The starting design is an antibody Fv whose heavy chain (HC) and light chain (LC) sit across helices, strands and loops of a nuclear transport factor 2 family protein from Actinomycetota. All structures and binding outcomes here are computed rather than measured.

Starting design: VH: EVQLLQSGAELVRPGALVKLSCKASGFNISTDPIHWVKQRPEQGLEWFGWINARVEFTIYDPKFQGKASITADTSSNTAYLQLSSLTSEDTAVYYCAGWTYKIHALDYWGQGTSVTVSS VL: DVLMTQTPLSLPVSLGDQASISCRSSQSLLHSNGNNYLEWYLQKPGQSPKLLIYKASNRASGVPDRFSGSGSGTDFTLKISRVEAEDLGVYYCFQSHSYPDTFGGGTKLEIK

Target: MSEQNVQLFQKAYDAFNRRDVEANLALMDDDVEGVPRVAAIESSYHGHEGTRRWWKDLLDAFPDMTAEVGEVRELGDVTVGAVHLRGRGAGSDIPSDQRVWQVCRWRHGKCIWWGIFDAQDEALKAVGLGE

Structure prediction before any mutation:
């Protein structure tokens, strides 16, 4: 069982916490698709341009957001990681404290798809590991 | 135009250490990884591993972990392969190759560096 | 490790012949994204390897259309419709599906 994608998952969030978008893009495929709220199916972000736009949208809403990576499971080319998001709403100054599960599908050192889920069982079901 | 220019031939003693370089132009090692490939005389190709220089992340074939060290210097756009505890089994040509995520393959290759380990 | 077995090891041809090279992997190279991560490289005498085919069937830039790749899963084929002198050398299949990445043993295409 390889741990390489677990390390890449952590490095992606380390880059986010440093606001180093270029380091994060070095882990994103040119054609990556990202879905920040899979259950809502509200928006998706494509490629490096889409990734930059996602960071802008997120940090415009929560300028001080930080992410703490918990357990990350690697199952083949997929990682499912627990992530604790903390920040304050830009206009409201109201604290936000959320636990989410991010699924990342990896291909030879870069993420080709990611989705964020509000519950672990939803994340696991989405990659065929339900129950 | 992409070029991967490798350092010159090495003639070294058993047990020595050698560091080979691969300077890229037209290929940005901060966005796409450099791979290393070994070819013993009149034999096939053998993959060693790669480096993502931007995040300082390397993958090795387990058979070469400890023998090989892959590093990079983003400011000079140069990747390195260091080989330690050299034996006659390390006599080979060593290629660097540029992996592009546009096609997910080893798109560009250096000219190779010959290393000869002589007693 | 994924074992890559090429046949034949040596393929003597006359110029203008069709040539066919087989590569079989010990594990499926079909990724969950639908792509087969199998590549073909040509190493001409005295030169570095050169990419011919990626994702099993896509020709790399500048590769003549007489080269074609096919196959899926564990069985892959490279075909050359009309062999030219510049096609002589050793052909390697390569998988980048599972670490460590591995090459096949090579097929030497040479003149009878």
């Amino acid at each position: 069982m390889s741990e390489q994608n677990v390390q890449l998952f952590q490095k992606a969030y380390d880059a986010f916490n440093r606001r180093d978008v270029e380091a994060n893009l070095a882990l994103m495929d040119d054609d990556v698709e990202g879905v920040p709220r899979v259950a809502a199916i509200e928006s998706s972000y494509h490629g490096h341009e889409g990734t930059r736009r996602w960071w802008k949208d997120l940090l415009d809403a929560f300028p001080d957001m930080t992410a703490e990576v918990g357990e990350v499971r690697e199952l083949g080319d997929v990682t499912v990681g627990a992530v604790h998001l903390r920040g304050r709403g830009a206009g409201s100054d109201i604290p936000s404290d959320q636990r989410v599960w991010q699924v990342c599908r990896w291909r030879h050192g870069k993420c080709i798809w990611w989705g964020i889920f509000d519950a672990q069982d939803e994340a696991l079901k989405a990659v065929g590991l339900g129950e | 135009e992409v070029q991967l220019l490798q350092s010159g031939a090495e003639l070294v003693r058993p047990g020595a250490l050698v560091k080979l370089s691969c300077k890229a132009s037209g290929f940005n090692i901060s966005t796409d990884p450099i791979h290393w490939v070994k070819q013993r005389p009149e034999q096939g190709l053998e993959w060693f591993g790669w480096i993502n220089a931007r995040v300082e992340f390397t993958i090795y074939d387990p058979k070469f972990q400890g023998k090989a060290s892959i590093t990079a210097d983003t400011s000079s756009n140069t990747a390195y392969l260091q080989l330690s505890s050299l034996t006659s089994e390390d006599t080979a040509v060593y290629y660097c190759a540029g992996w592009t995520y546009k096609i997910h393959a080893l798109d560009y290759w250096g000219q190779g560096t010959s290393v000869t380990v002589s007693s | 490790d994924v074992l890559m077995t090429q046949t034949p090891l040596s393929l003597p041809v006359s110029l203008g012949d069709q040539a066919s090279i087989s590569c079989r992997s010990s594990q499926s190279l079909l990724h969950s994204n639908g792509n087969n991560y199998l590549e073909w490289y040509l190493q001409k005498p005295g030169q570095s390897p050169k990419l011919l085919i990626y994702k099993a069937s896509n020709r790399a830039s500048g590769v003549p259309d007489r080269f074609s790749g096919s196959g899926s899963g564990t069985d892959f084929t490279l075909k050359i419709s009309r062999v030219e002198a510049e096609d002589l050398g050793v052909y390697y299949c390569f998988q980048s599906h599972s670490y460590p990445d591995t090459f096949g043993g090579g097929t030497k295409l040479e003149i009878k």

Numbering is sequential along each chain, and residues without HC or LC belong to the target. His108 is surrounded by HC Trp50, HC Trp99, HC Tyr101, LC Tyr99 and LC Asp101, while Arg107 meets HC His104, LC Tyr37 and LC Ser96. CDR-H2 reaches the helices, and its HC Arg54 forms a salt bridge with Asp20. Each mutant is made from, and compared with, the template, meaning the best design so far.

Q: HC Asn52 in CDR-H2 hydrogen-bonds to the backbone of Ala26. What does HC Asn52→Ile do?

A: Predicted binding is about the same, so the template stays. Isoleucine only grazes Ala26, Leu27 and Gly109, perhaps just enough to offset the lost bond.

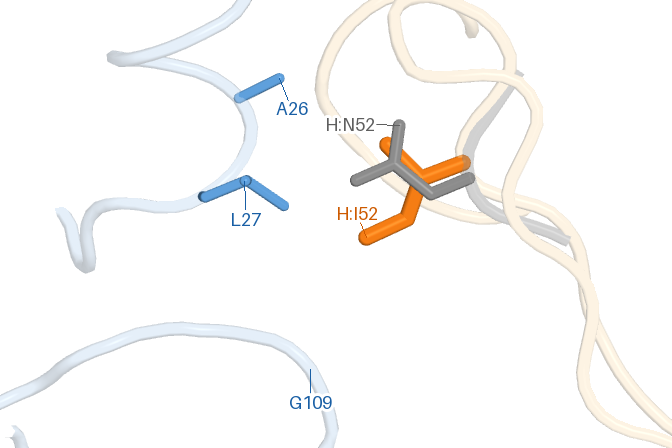
HC Asn52→Ile, with the old side chain gray, the new one orange, and target residues Ala26, Leu27 and Gly109 blue. Throughout, dashed lines are the polar contacts of just the one model drawn; a bond that most other predictions lack is treated as absent in the text.

Q: What if HC Asn52→Thr puts a smaller polar residue at that Ala26 contact?

A: This is predicted to impair binding greatly, and no reliable pose emerges. Threonine may have neither asparagine's reach for the bond nor enough nonpolar surface to compensate.

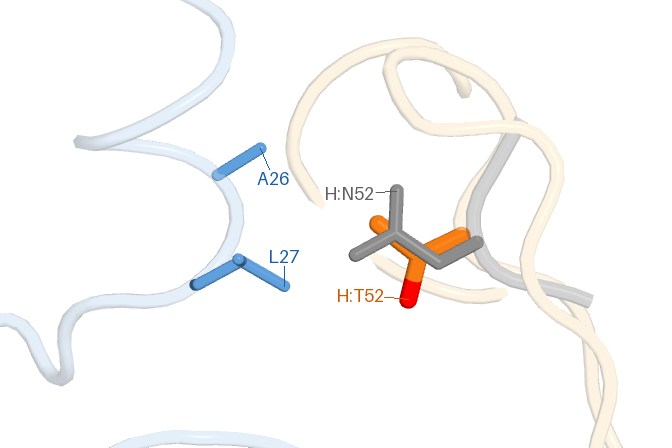
HC Asn52→Thr beside Ala26 and Leu27.

Q: HC Trp99 in CDR-H3 rests against His108. How does HC Trp99→Arg fare?

A: Modelled binding is severely impaired, leaving the complex uncertain. A flexible cation probably substitutes poorly for a broad ring, especially near Arg107.

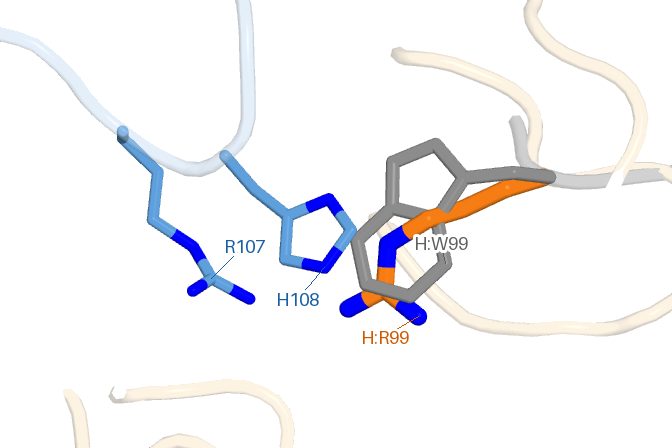
HC Trp99→Arg, overlaid on the template's pose, with Arg107 and His108.

Q: HC Asp32 in CDR-H1 brushes Lys110, and HC Asn52 bonds to Ala26. What follows from HC Asp32→Glu with HC Asn52→Arg?

A: The pair is predicted to impair binding sharply, with no dependable placement. Arginine may crowd the space beside Ala26, but neither edit is tested alone.

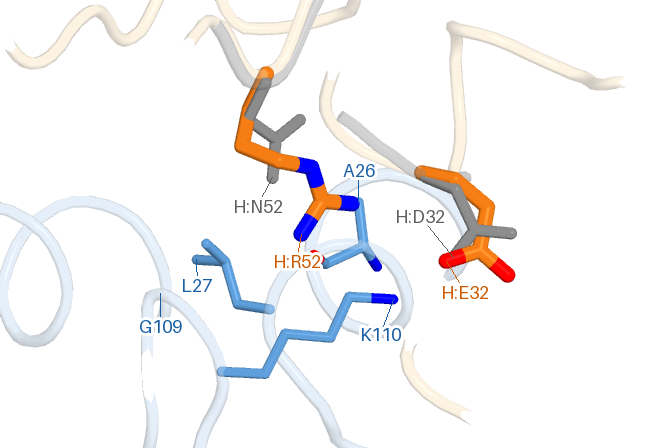
HC Asn52→Arg and HC Asp32→Glu, overlaid on the template's pose, with Ala26, Leu27, Gly109 and Lys110.

Q: HC Tyr101 in CDR-H3 bonds to the His108 backbone and lies against His108 and Lys110, while LC Tyr99 in CDR-L3 also touches His108. What about HC Tyr101→Glu plus LC Tyr99→Asp?

A: Together they greatly impair predicted binding, and the new contacts cannot be trusted. Trading rings for carboxylates may remove packing and bring charge near Asp29 and Asp30, though each edit's share is unknown.

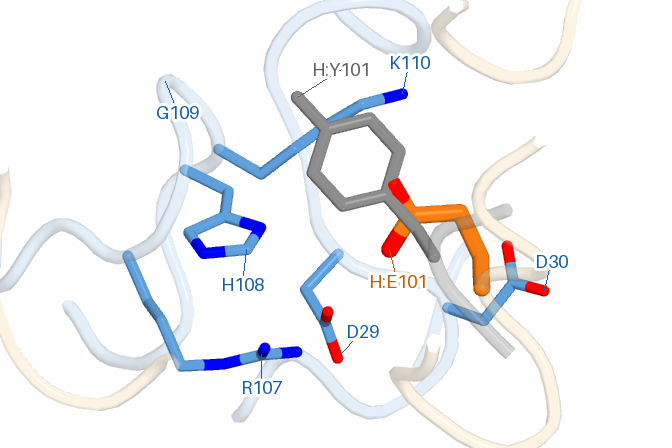
HC Tyr101→Glu with Asp29, Asp30, His108 and Lys110.

Q: How does an acid behave in place of the ring against His108, as in HC Trp99→Glu?

A: A large impairment is predicted, without a settled pose. Since either charge fares badly, losing the ring is the likelier cause.

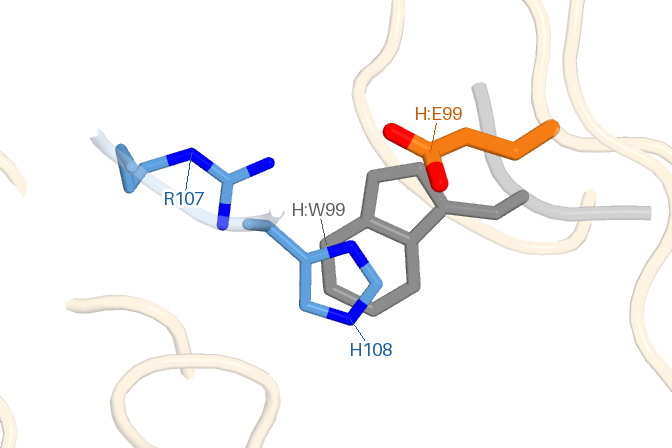
HC Trp99→Glu near Arg107 and His108.

Q: And a neutral amide at the same His108 contact, HC Trp99→Gln?

A: It too is predicted to impair binding greatly, and its placement is unresolved. All three replacements suggest a need for tryptophan's large, flat surface.

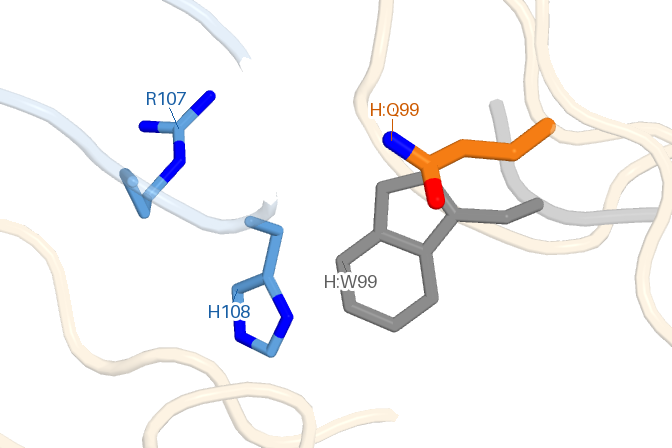
HC Trp99→Gln near Arg107 and His108.

Q: HC Thr31 in CDR-H1 bonds through its backbone to Lys110, and LC Ser96 in CDR-L3 bonds through backbone and side chain to Arg107. What do HC Thr31→Leu and LC Ser96→Thr do?

A: They are predicted to improve binding, and both enter the template. The same hydrogen bonds persist, as threonine keeps a hydroxyl and the Lys110 bond needs only backbone. These contacts do not explain the gain or show which edit supplies it.

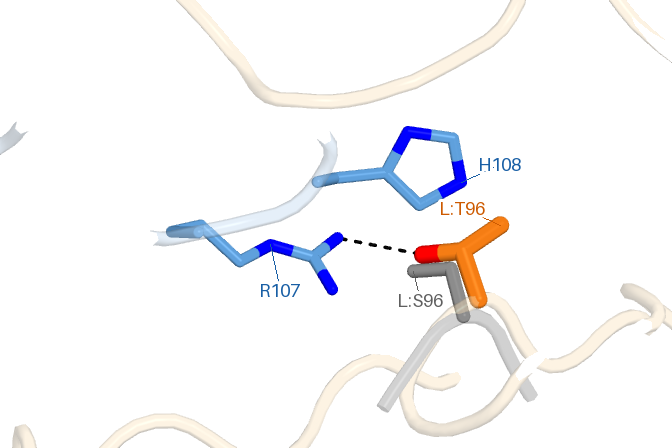
LC Ser96→Thr with Arg107 and His108.

Q: LC His31 in CDR-L1 bonds to Asp77 and the Trp106 backbone, and leans on Asp77 and Arg107. What comes of LC His31→Asp?

A: Computed binding is impaired. The aspartate holds no lasting contact with the target, plausibly because Asp77 repels it.

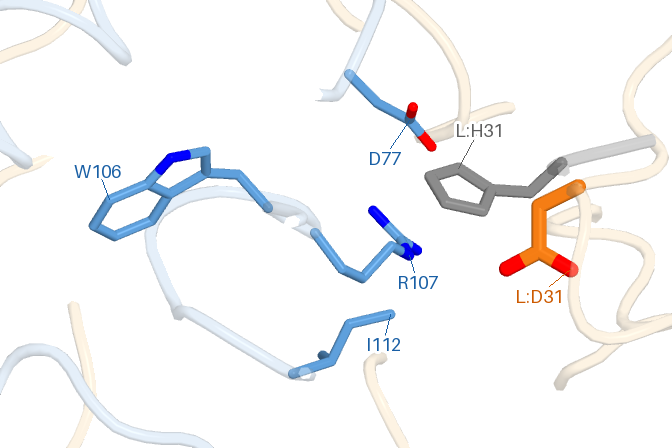
LC His31→Asp with Asp77, Trp106, Arg107 and Ile112.

Q: HC Trp50 in CDR-H2 covers His108 and Gly109. What happens with HC Trp50→Asn?

A: The edit is predicted to impair binding severely, and no convincing complex forms. A small amide probably cannot cover this loop as the indole does.

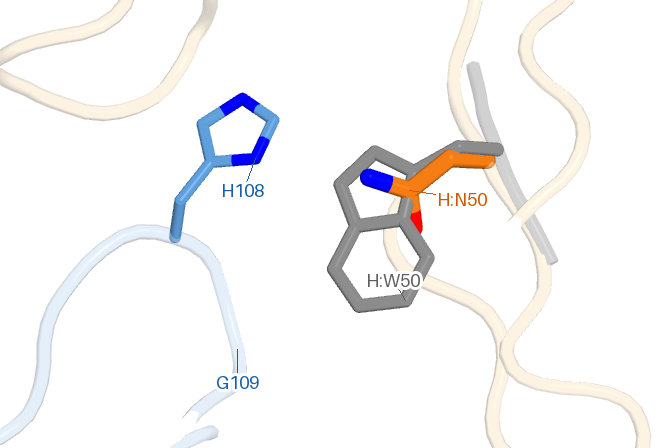
HC Trp50→Asn beside His108 and Gly109.

Q: HC Pro33 in CDR-H1 has no consistent contact with the target. What does HC Pro33→Gln change?

A: Predicted binding improves, and this mutant becomes the template. Glutamine hydrogen-bonds to the backbone and side chain of His108, likely supplying polar partners that proline cannot. Elsewhere, HC Trp99 gains contact with Lys110, HC Tyr101 with His48, and HC Lys102 with Asp30.

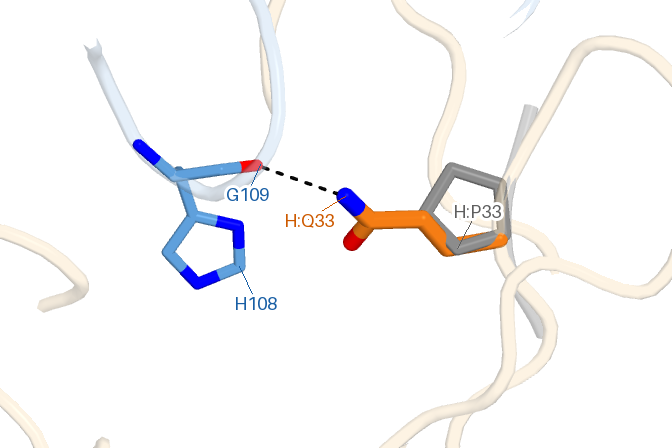
HC Pro33→Gln beside His108 and Gly109.

Q: HC Asn52 still bonds to the Ala26 backbone. How does HC Asn52→Leu compare?

A: It is predicted to improve binding and is carried forward. Leucine nestles against Ala26, while HC Leu31 gains contact with Ala26 and His48, and LC Thr96 with His108. Leucine's shape may fit this nonpolar spot better than beta-branched isoleucine or threonine, although those were tried on an earlier template.

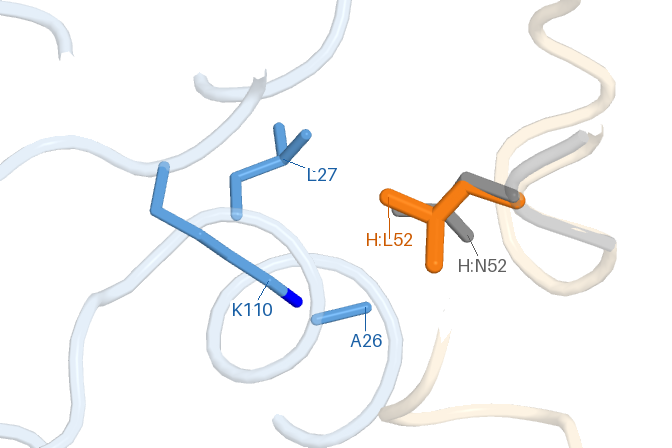
HC Asn52→Leu with Ala26, Leu27 and Lys110.

Q: HC Val55 in CDR-H2 bonds through its backbone to Lys11 and touches Lys11, Ala23 and Leu27, while HC Tyr101 now lies against Asp30 and His48. What of HC Val55→Ala with HC Tyr101→Phe?

A: Binding is predicted to be greatly impaired. Alanine keeps only Leu27, and phenylalanine shifts to Lys110, which HC Trp99 no longer touches. LC Asn33 picks up Ile112. Thinner helix packing, the missing hydroxyl or both could be responsible.

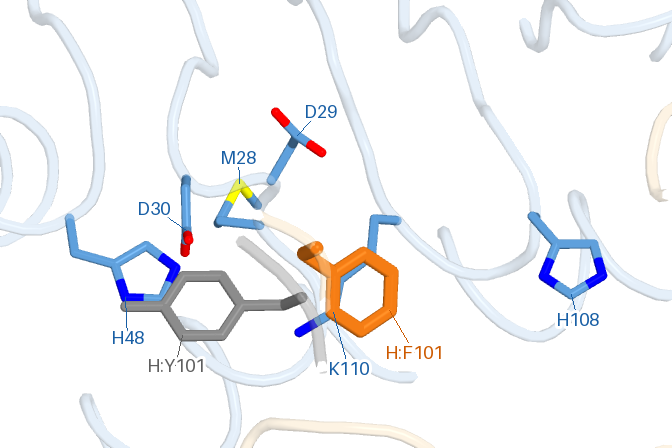
HC Tyr101→Phe with Asp30, His48, His108 and Lys110.

Q: HC Phe57 in CDR-H2 spans Gln4, Gln7, Leu8 and Lys11. What is the effect of HC Phe57→Asn?

A: It impairs modelled binding. Asparagine retains only Leu8, though HC Ile59 gains Met1. This helix face seems to favor a broad hydrophobic side chain.

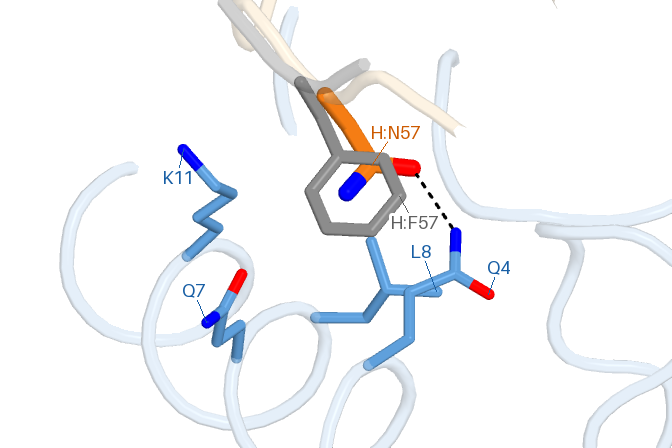
HC Phe57→Asn with Gln4, Gln7, Leu8 and Lys11.

Q: HC Leu31 touches Leu25, Ala26 and His48, with its backbone bonded to Lys110. What does HC Leu31→Ile do?

A: Predicted binding is essentially unchanged, and the template keeps leucine. Isoleucine preserves the His48 contact and the Lys110 bond, suggesting that touching Leu25 and Ala26 from here matters little.

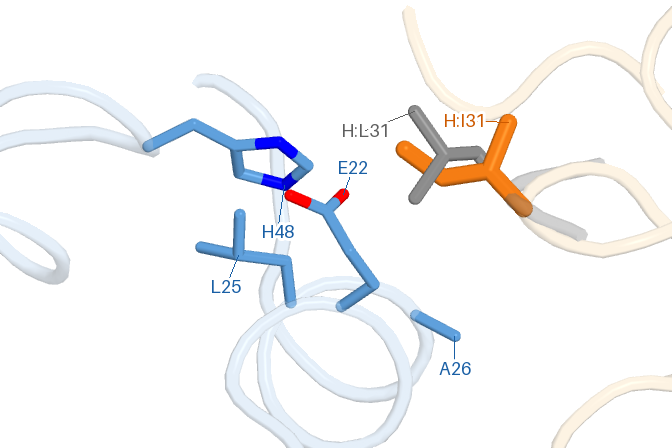
HC Leu31→Ile with Glu22, Leu25, Ala26 and His48.

Q: LC Tyr37 in CDR-L1 flanks Arg107, and LC Asp101 in CDR-L3 touches and hydrogen-bonds to His108. How do LC Tyr37→Phe and LC Asp101→Leu fare?

A: They are predicted to impair binding greatly, leaving no credible pose. Each removes a polar group beside the Arg107–His108 segment, so either could be the cause.

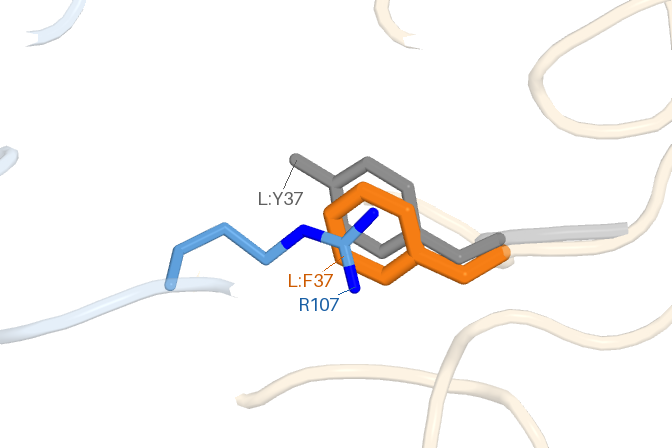
LC Tyr37→Phe, overlaid on the template's pose, with Arg107.

Q: LC Tyr99 lies against His108. What happens with LC Tyr99→Asn?

A: Expected binding holds about level, and the template stays. Asparagine leaves His108 and only skims Gln4, so this ring appears dispensable.

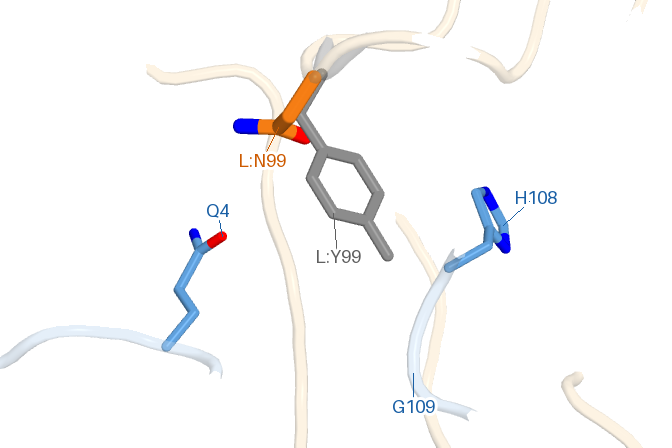
LC Tyr99→Asn with Gln4, His108 and Gly109.

The best design carries HC Thr31→Leu, HC Pro33→Gln, HC Asn52→Leu and LC Ser96→Thr. Together these are predicted to improve binding greatly over the start, with a confidently modelled interface.

Final design: VH: EVQLLQSGAELVRPGALVKLSCKASGFNISLDQIHWVKQRPEQGLEWFGWILARVEFTIYDPKFQGKASITADTSSNTAYLQLSSLTSEDTAVYYCAGWTYKIHALDYWGQGTSVTVSS VL: DVLMTQTPLSLPVSLGDQASISCRSSQSLLHSNGNNYLEWYLQKPGQSPKLLIYKASNRASGVPDRFSGSGSGTDFTLKISRVEAEDLGVYYCFQTHSYPDTFGGGTKLEIK

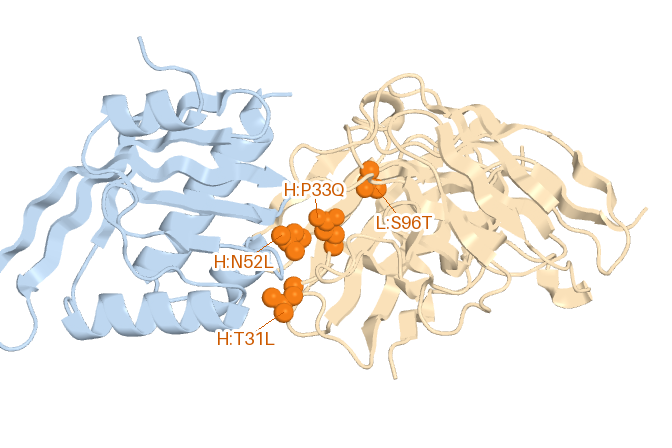
The final complex, with the target pale blue, the binder pale orange and the side chains that differ from the start as orange spheres.

The predictions favor a binder that encloses Arg107 and His108 with both rings and polar partners. Around His108, that means tryptophan at HC 50 and HC 99 and a hydrogen-bonding glutamine at HC 33. HC Tyr101, LC Tyr37 and LC Asp101 are worth keeping, though the evidence comes from paired edits, and HC His104 and LC Thr96 supply hydrogen bonds to Arg107. Against the helices, the predictions favor hydrophobic side chains: leucine at HC 52, phenylalanine at HC 57 and possibly valine at HC 55. HC 31 accepts leucine or isoleucine, and LC 99 tolerates asparagine. The changes to avoid are charged or amide replacements for HC Trp99, asparagine at HC 50 or HC 57, threonine at HC 52, and an acid at LC 31 near Asp77.